Biochemist: The target is a VRR-NUC domain containing protein, with this sequence: MRAARVDQNHEQVVTALRAAGATVQSLAGVGKGVPDLLVGYQGQTLLLEVKDGHKPPSKRALNEDQLRWHGNWNGGALAVVDSPDGALRILGVLK

The starting design is an 85-residue minibinder: SEEEEDEMADKLIKYFGALMNLDKKSEKEKNKTYKELEKFIEEAEKRADTERVRIIAAAAKFLKKEMKIKMKRVKERRKKEKENQ

Computed backbone of the complex, before any changes:
């Protein structure tokens, strides 16, 4: 299932990360609550969950599968971002 | 089938965890995990008849690359520590 607004925000985040020098692999469609993006940057691997920051908090909440995945994850390097600038802050490119 | 794809997704999730905990594994365990990931990638590419499986295969390849980088960095750290003794 694909919504134009979700694709646009997701694509904007990916574009910003790649412009900053990161390698990005989308995990959209894998299911099982896995984060949206697998990101490599300067020898580190990051997992990013992308939410649309223009939506109200209830529309940006993690679903049940995502909550379970996030709650069980203990590997570090996992973040939720809601904008391209948010993703760049996670990389340390922006303040 | 959807069940087979779910199993592949579960294996991918396992490899995410293995990568993030690679420092806790022995060299033998790291090499075994790397070989298992290579076999998983080969299997996924043979079955890449859906978008989901193609994404899983691409993600596994990404993880393999990241795992190799981490394994190299661990070897360099241990070599440096030995030289400093």
């Amino acid at each position: 299932m694909r919504a134009a607004r979700v694709d646009q925000n997701h694509e904007q985040v990916v574009t910003a990360l790649r412009a900053a020098g990161a390698t990005v692999q989308s995990l959209a469609g894998v299911g099982k609550g896995v984060p949206d993006l697998l990101v490599g940057y300067q020898g580190q691997t990051l997992l990013l969950e992308v939410k649309d920051g223009h939506k109200p908090p209830s529309k940006r909440a993690l679903n049940e599968d995502q909550l379970r995945w996030h709650g069980n994850w203990n590997g570090g390097a996992l973040a939720v971002v809601d904008s391209p600038d948010g993703a760049l802050r996670i990389l340390g490119v922006l303040k | 089938s959807e069940e087979e794809e779910d199993e592949m997704a579960d294996k991918l999730i396992k490899y995410f965890g293995a990568l993030m905990n690679l420092d806790k594994k022995s060299e033998k365990e790291k090499n075994k995990t790397y070989k298992e990931l290579e076999k998983f990638i080969e299997e996924a590419e043979k079955r890449a008849d859906t978008e989901r499986v193609r994404i899983i295969a691409a993600a596994a390849k990404f993880l393999k690359k990241e795992m190799k980088i981490k394994m190299k960095r661990v070897k360099e750290r241990r070599k440096k520590e030995k030289e400093n003794q």

How does it sit?

Structural biologist: It binds through its first and third helices. On the first, Ile13 and Phe16 meet a hydrophobic patch around the target's Val34 and Trp69, and Asp10 forms a salt bridge with the target's Lys32. On the third, Arg52 and Ile55 meet the target's loop at Val30, while Phe62 lies across its strands. All structures and binding changes here are computed, not measured, and reflect how a prediction model rates each mutant's interface.

Biochemist: With Met20 to Gln in the first helix, does the binder hold on as well as before?

Structural biologist: Yes, and it is predicted to hold better. Methionine rests against the target's Thr45, Trp73 and Gly75. Glutamine instead touches Ala77 and hydrogen bonds to the backbone of Thr45, so its amide probably suits this strand's exposed polar groups. This becomes the running best.

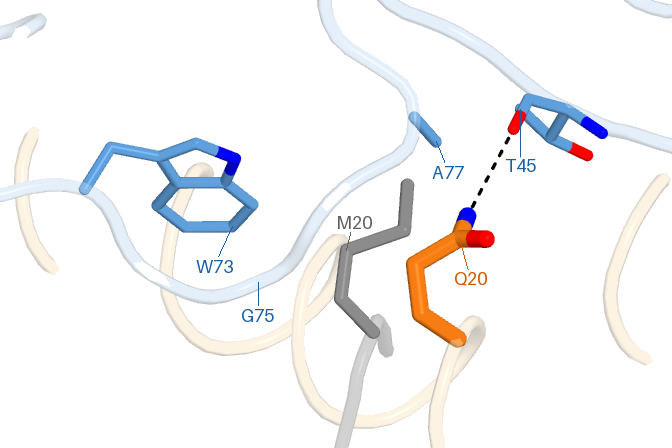
Met20 to Gln near the target's Thr45, Trp73, Gly75 and Ala77, with the old side chain gray, the new one orange and target residues blue. In every panel, a dashed line is a polar contact in that particular model; a bond that most other predictions lack is treated as absent in the text.

Biochemist: Does the Asp6 to Ala mutant retain less affinity than the running best?

Structural biologist: Yes, far less in the prediction. Aspartate, early in the first helix, lies against the target's Lys32, which alanine hardly reaches. Losing a negative charge beside that lysine may contribute.

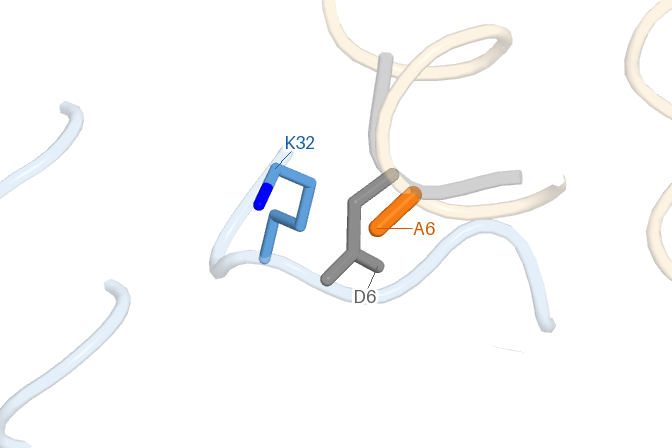
Asp6 to Ala beside the target's Lys32.

Biochemist: Your verdict on Ala59 to Val, in the third helix?

Structural biologist: Strongly detrimental, as modelled. Alanine only grazes the target's Gln25, Leu27 and Leu38. Valine presses on Gln25 and Leu27, but the binder's Ile13 and Phe16 lose contact with the target's Trp73 and Thr45, respectively. The extra bulk may shift how the binder sits.

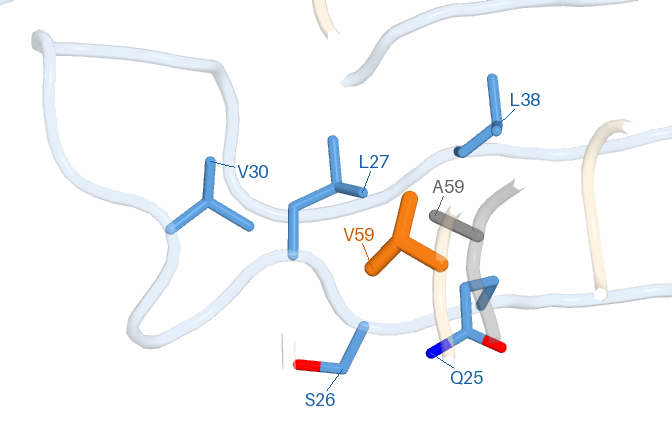
Ala59 to Val near the target's Gln25, Leu27 and Leu38.

Biochemist: Is binding enhanced by Phe16 to Trp?

Structural biologist: No, predicted binding is greatly diminished. Phenylalanine nestles among the target's Leu38, Thr45, Leu46, Leu47, Trp73 and Ala77. Tryptophan gives no reliable placement of the binder, so I can only infer that the larger ring fits this pocket poorly.

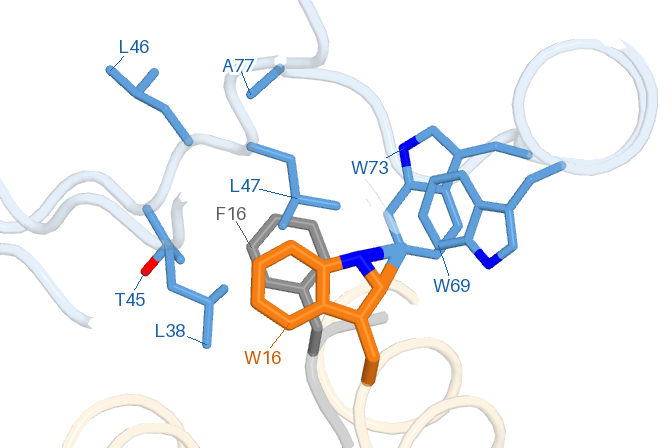
Phe16 to Trp among the target's Leu38, Leu47 and Trp73.

Biochemist: True or false: the Ile55 to Glu mutant would outperform the running best.

Structural biologist: False, it is expected to underperform badly. Isoleucine covers the target's Leu27 and Val30. Glutamate trades that for a hydrogen bond to the Gly29 backbone, apparently poor compensation for the hydrophobic contact.

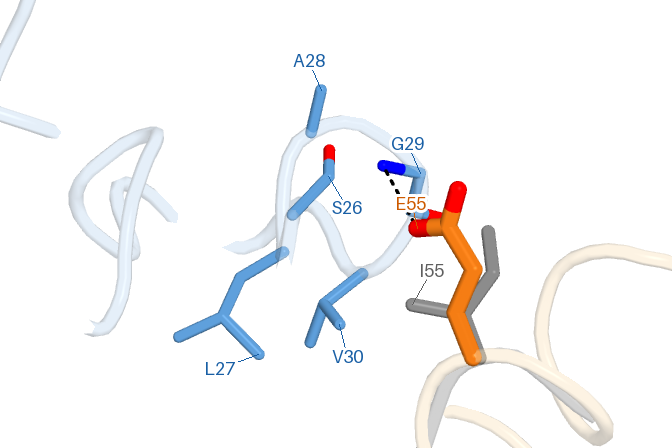
Ile55 to Glu near the target's Leu27, Gly29 and Val30.

Biochemist: Does the Phe62 to Ala mutant hold on as well?

Structural biologist: No, its predicted hold is weaker. The ring spans the target's strands at Thr23 to Gln25 and Leu38 to Gly40. Alanine reaches only Gln25, probably leaving too much of that surface uncovered.

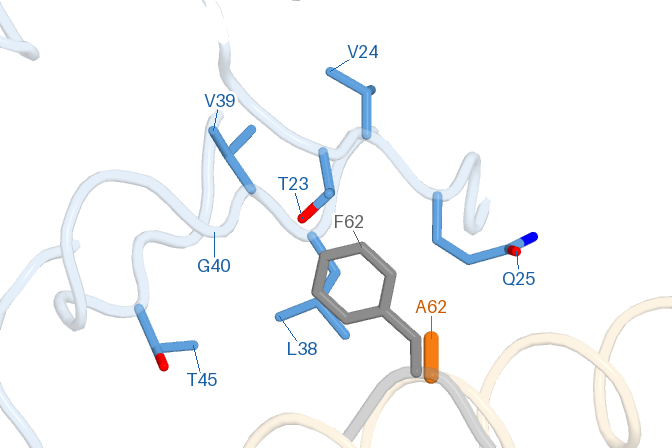
Phe62 to Ala over the target's Thr23, Gln25 and Leu38.

Biochemist: Does Gln20 to Tyr leave the binder with less affinity?

Structural biologist: Yes, less is predicted. Tyrosine leans on the target's Gly75 and gives up both Ala77 and the hydrogen bond to Thr45, which supports the idea that glutamine's bond matters.

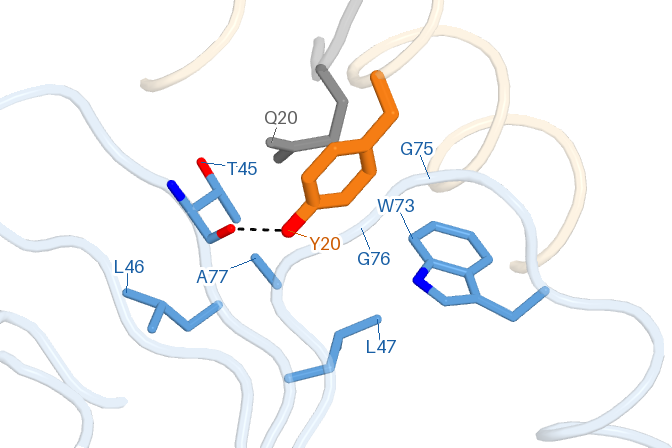
Gln20 to Tyr near the target's Thr45, Gly75 and Ala77.

Biochemist: And the verdict on Asp6 to Gln with Leu12 to Ala?

Structural biologist: Detrimental, by the prediction. Glutamine still touches the target's Lys32, though without a charge, and position 12 has no lasting target contact either way. The lost charge would fit the Asp6 to Ala result, but these mutations can't be separated.

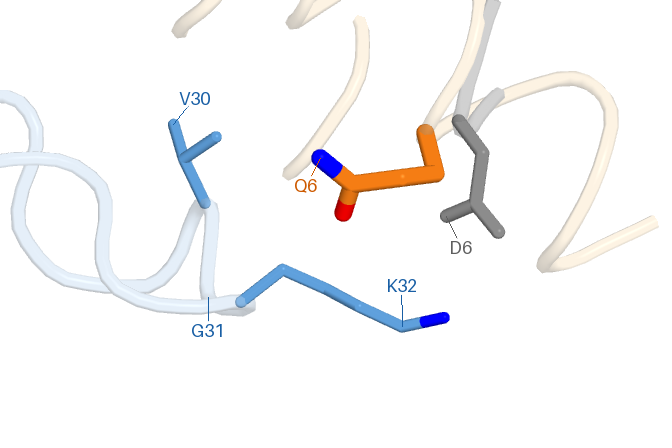
Asp6 to Gln near the target's Val30 and Lys32.

Biochemist: Does Ala58 to Leu, in the third helix, enhance binding?

Structural biologist: No, computed binding is essentially unaltered. Both side chains just brush the target's Gln25, so the added bulk seems to find little to grip. Ala58 stays.

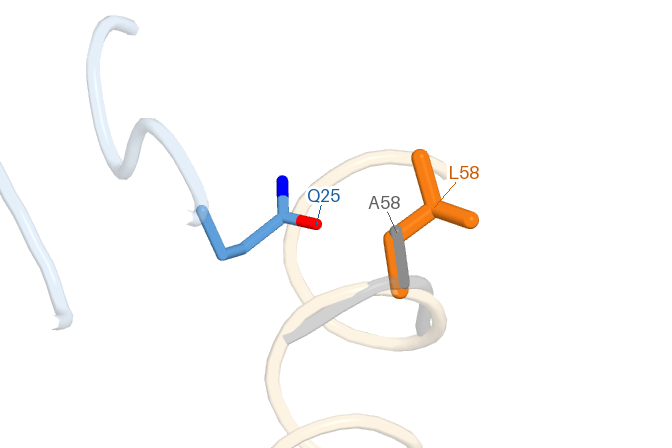
Ala58 to Leu beside the target's Gln25.

Biochemist: True or false: Arg52 to Glu would beat the running best.

Structural biologist: False, it is predicted to fall far short. Arginine lies against the target's Val30 and hydrogen bonds to its backbone. Glutamate keeps the contact but loses the bond, plausibly because a carboxylate cannot donate to a backbone carbonyl.

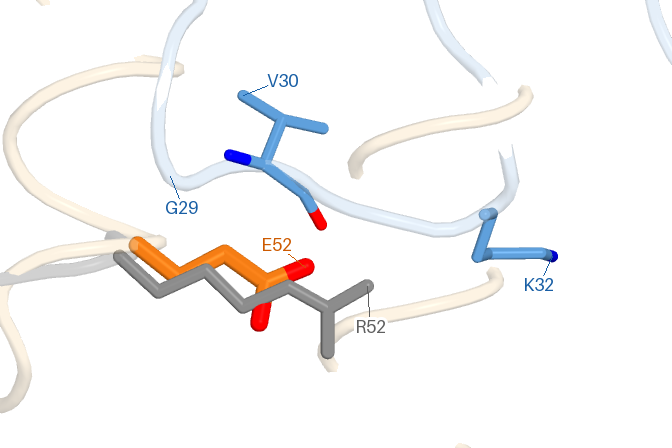
Arg52 to Glu near the target's Gly29, Val30 and Lys32.

Biochemist: With Asp10 to Glu, does the binder hold on as well?

Structural biologist: Yes, about as well in the model. In the running best, Asp10 only skims the target's Lys32, and glutamate makes no persistent contact, so little seems at stake. The binder's Asp6 also leaves Lys32, suggesting that direct contact there is dispensable. Asp10 stays.

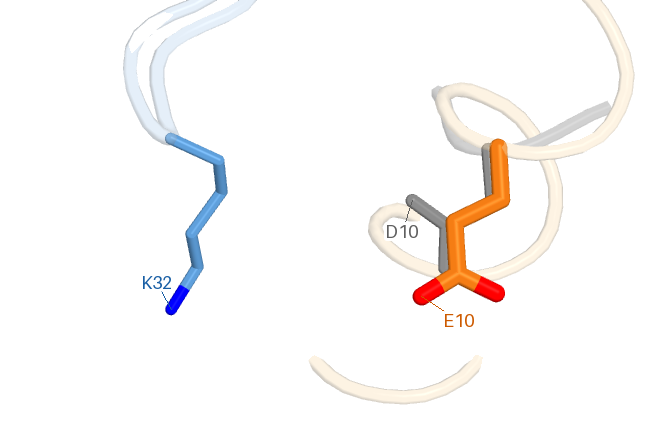
Asp10 to Glu beside the target's Lys32.

Biochemist: Does combining Phe16 to Ala with Arg52 to Ile leave less affinity?

Structural biologist: Yes, much less is expected. The pair removes both the pocket-filling ring and the hydrogen bond donor at the target's Val30. No dependable bound structure emerges, and I can't apportion the loss.

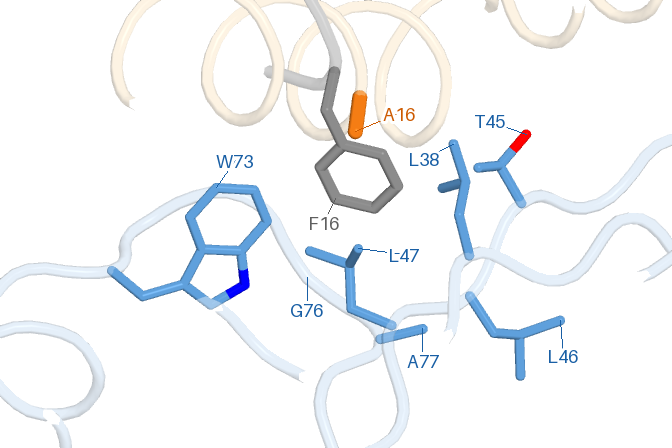
Phe16 to Ala among the target's Leu38, Leu47 and Trp73.

Biochemist: What is the verdict on Ala9 to Gly with Phe16 to Leu?

Structural biologist: Highly detrimental in the prediction. Leucine keeps the target's Leu38, Leu47 and Trp73 but misses Thr45, Leu46 and Ala77, perhaps underfilling the pocket. Glycine loses a glancing contact with the target's Val30 and could loosen the first helix, so either mutation may contribute.

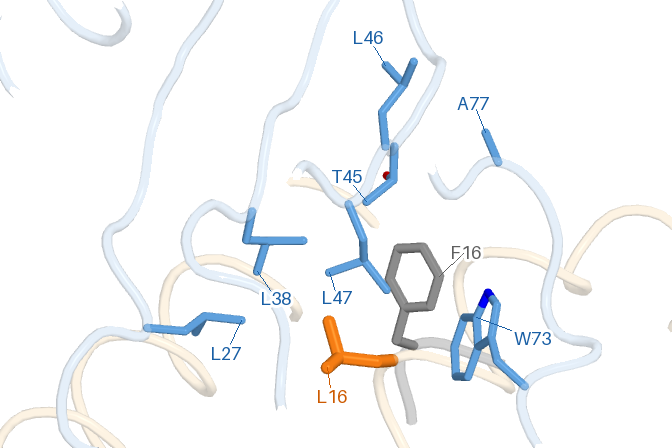
Phe16 to Leu near the target's Leu38, Thr45, Leu47 and Trp73.

Biochemist: Is binding enhanced by Gln20 to Lys?

Structural biologist: No, modelled binding drops sharply. Lysine bonds to the backbone of the target's Gly75 and rests on Gly75 and Gly76, abandoning Thr45 and Ala77. Evidently not just any hydrogen bond will do, since methionine, tyrosine and lysine all lack the one to Thr45.

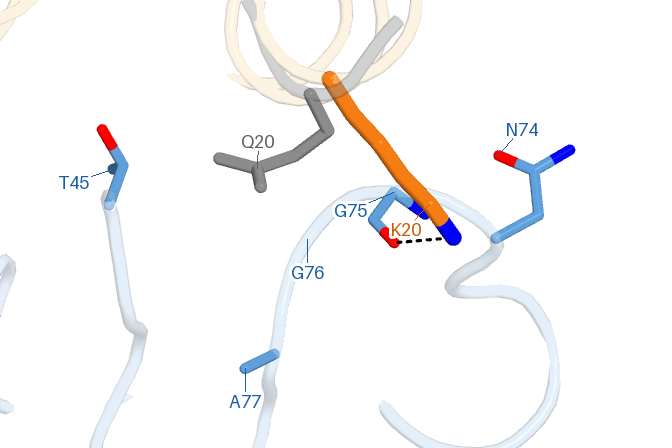
Gln20 to Lys near the target's Thr45, Gly75 and Gly76.

Biochemist: True or false: Tyr15 to Phe with the binder's Arg73 to Gln would outperform the running best.

Structural biologist: True, it is predicted to, and both mutations carry forward. Neither ring at position 15 keeps a target contact. In the third helix, arginine lies on the target's Gln42 and Gly43, which glutamine scarcely meets. The contacts don't explain the gain, and neither mutation can take sole credit.

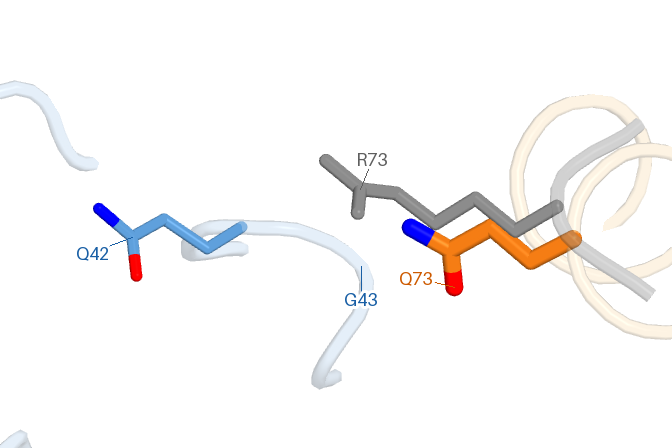
Arg73 to Gln beside the target's Gln42 and Gly43.

Biochemist: Does the mutant with Ile13 to Val and Leu19 to Gln hold on as well?

Structural biologist: No, its computed hold is far weaker. Isoleucine reaches the target's Val34, Trp69 and Trp73, but valine reaches only Trp69. Position 19 swaps packing against the target's Thr45 for a hydrogen bond, and the binder's Phe16 loses part of its pocket. Together, the mutations probably thin the first helix's hydrophobic face.

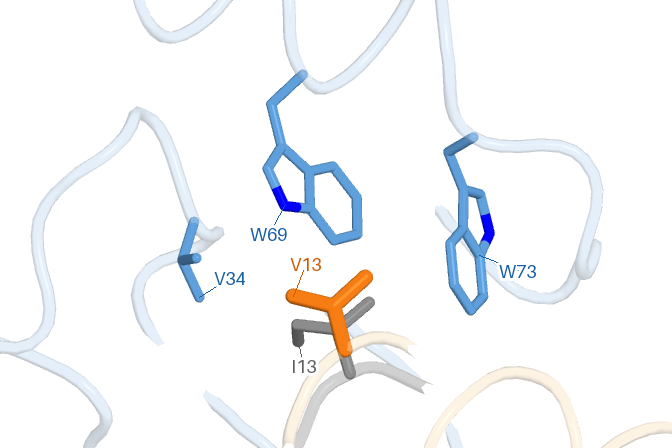
Ile13 to Val near the target's Val34, Trp69 and Trp73.

Biochemist: Does Phe16 to Met with Ile55 to Gln retain less affinity?

Structural biologist: Yes, far less by the prediction. Methionine keeps the target's Leu47 and Trp73 and gains Trp69, but loses the rest of the pocket. Glutamine bonds to the target's backbone at Ser26, Gly29 and Val30, yet stops packing against Val30. Either loss of hydrophobic contact could be responsible.

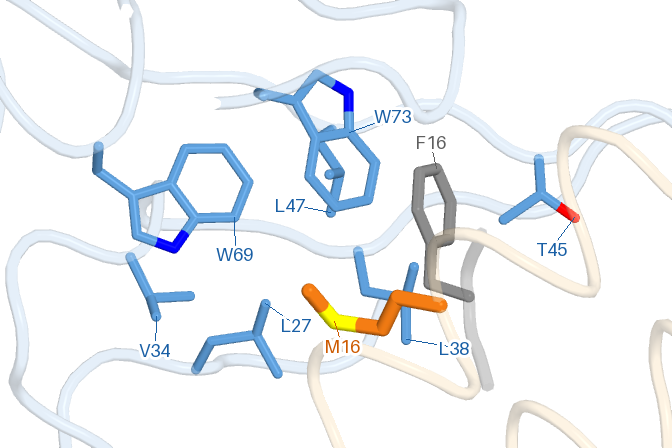
Phe16 to Met near the target's Leu38, Leu47, Trp69 and Trp73.

Biochemist: Your verdict on Phe62 to Leu?

Structural biologist: Beneficial, as modelled, so it joins the running best. Leucine keeps the target's Thr23, Val24 and Leu38 while releasing Gln25, Val39 and Gly40. The binder's Lys65 gains a hydrogen bond to Thr23, Leu63 reaches Thr45, and Gln20 switches from that threonine's backbone to its side chain. Leucine may let the helix settle while still covering surface that alanine cannot.

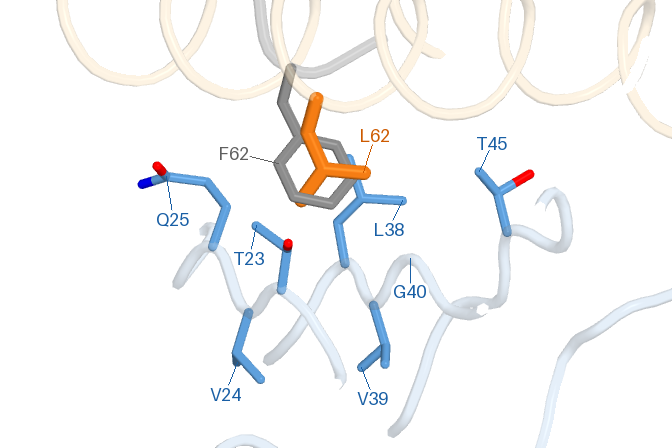
Phe62 to Leu over the target's Thr23, Val24 and Leu38.

Biochemist: Is binding enhanced by the neighbouring mutation, Leu63 to Phe?

Structural biologist: No, it is predicted to diminish. Both side chains touch the target's Leu38 and Thr45, but with phenylalanine the binder's Phe16 and Gln20 lose the target's Ala77. The ring may nudge the first helix aside.

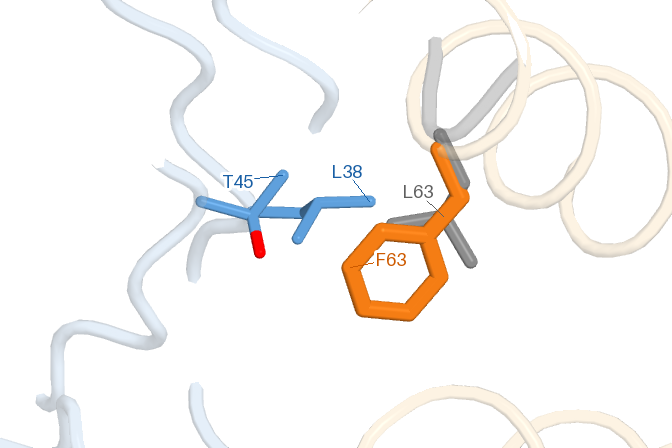
Leu63 to Phe near the target's Leu38 and Thr45.

Biochemist: Which design is best overall?

Structural biologist: The one carrying Tyr15 to Phe, Met20 to Gln, Phe62 to Leu and Arg73 to Gln. It is predicted to bind far better than the start, with a confidently modelled interface. Its sequence is: SEEEEDEMADKLIKFFGALQNLDKKSEKEKNKTYKELEKFIEEAEKRADTERVRIIAAAAKLLKKEMKIKMKQVKERRKKEKENQ

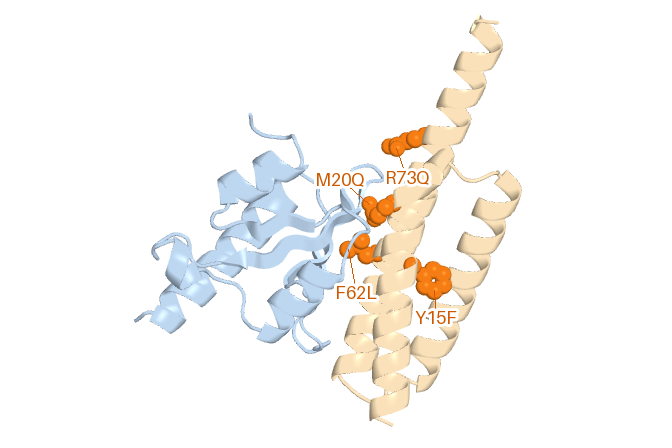
The final complex, with the target pale blue, the binder pale orange and side chains that differ from the start as orange spheres.

Biochemist: So what does this target want from a binder?

Structural biologist: The predictions favor a closely fitted hydrophobic face edged with well-placed hydrogen bonds. On the first helix, that means Phe16 in the pocket by the target's Leu38, Leu47 and Trp73, Ile13 against its tryptophans, and Gln20 bonding to its Thr45. Keeping Asp6 is also favored, perhaps for its charge. On the third helix, they favor a donor such as Arg52 and a hydrophobic Ile55 at the target's Val30, a small Ala59, and leucines at 62 and 63 over the strands.

They argue against extra bulk at 16, 59 or 63, acids at 52 or 55, tyrosine or lysine at 20, and alanine at 62. Shrinking 13 or 16 also looks risky, though that evidence comes only from paired mutations.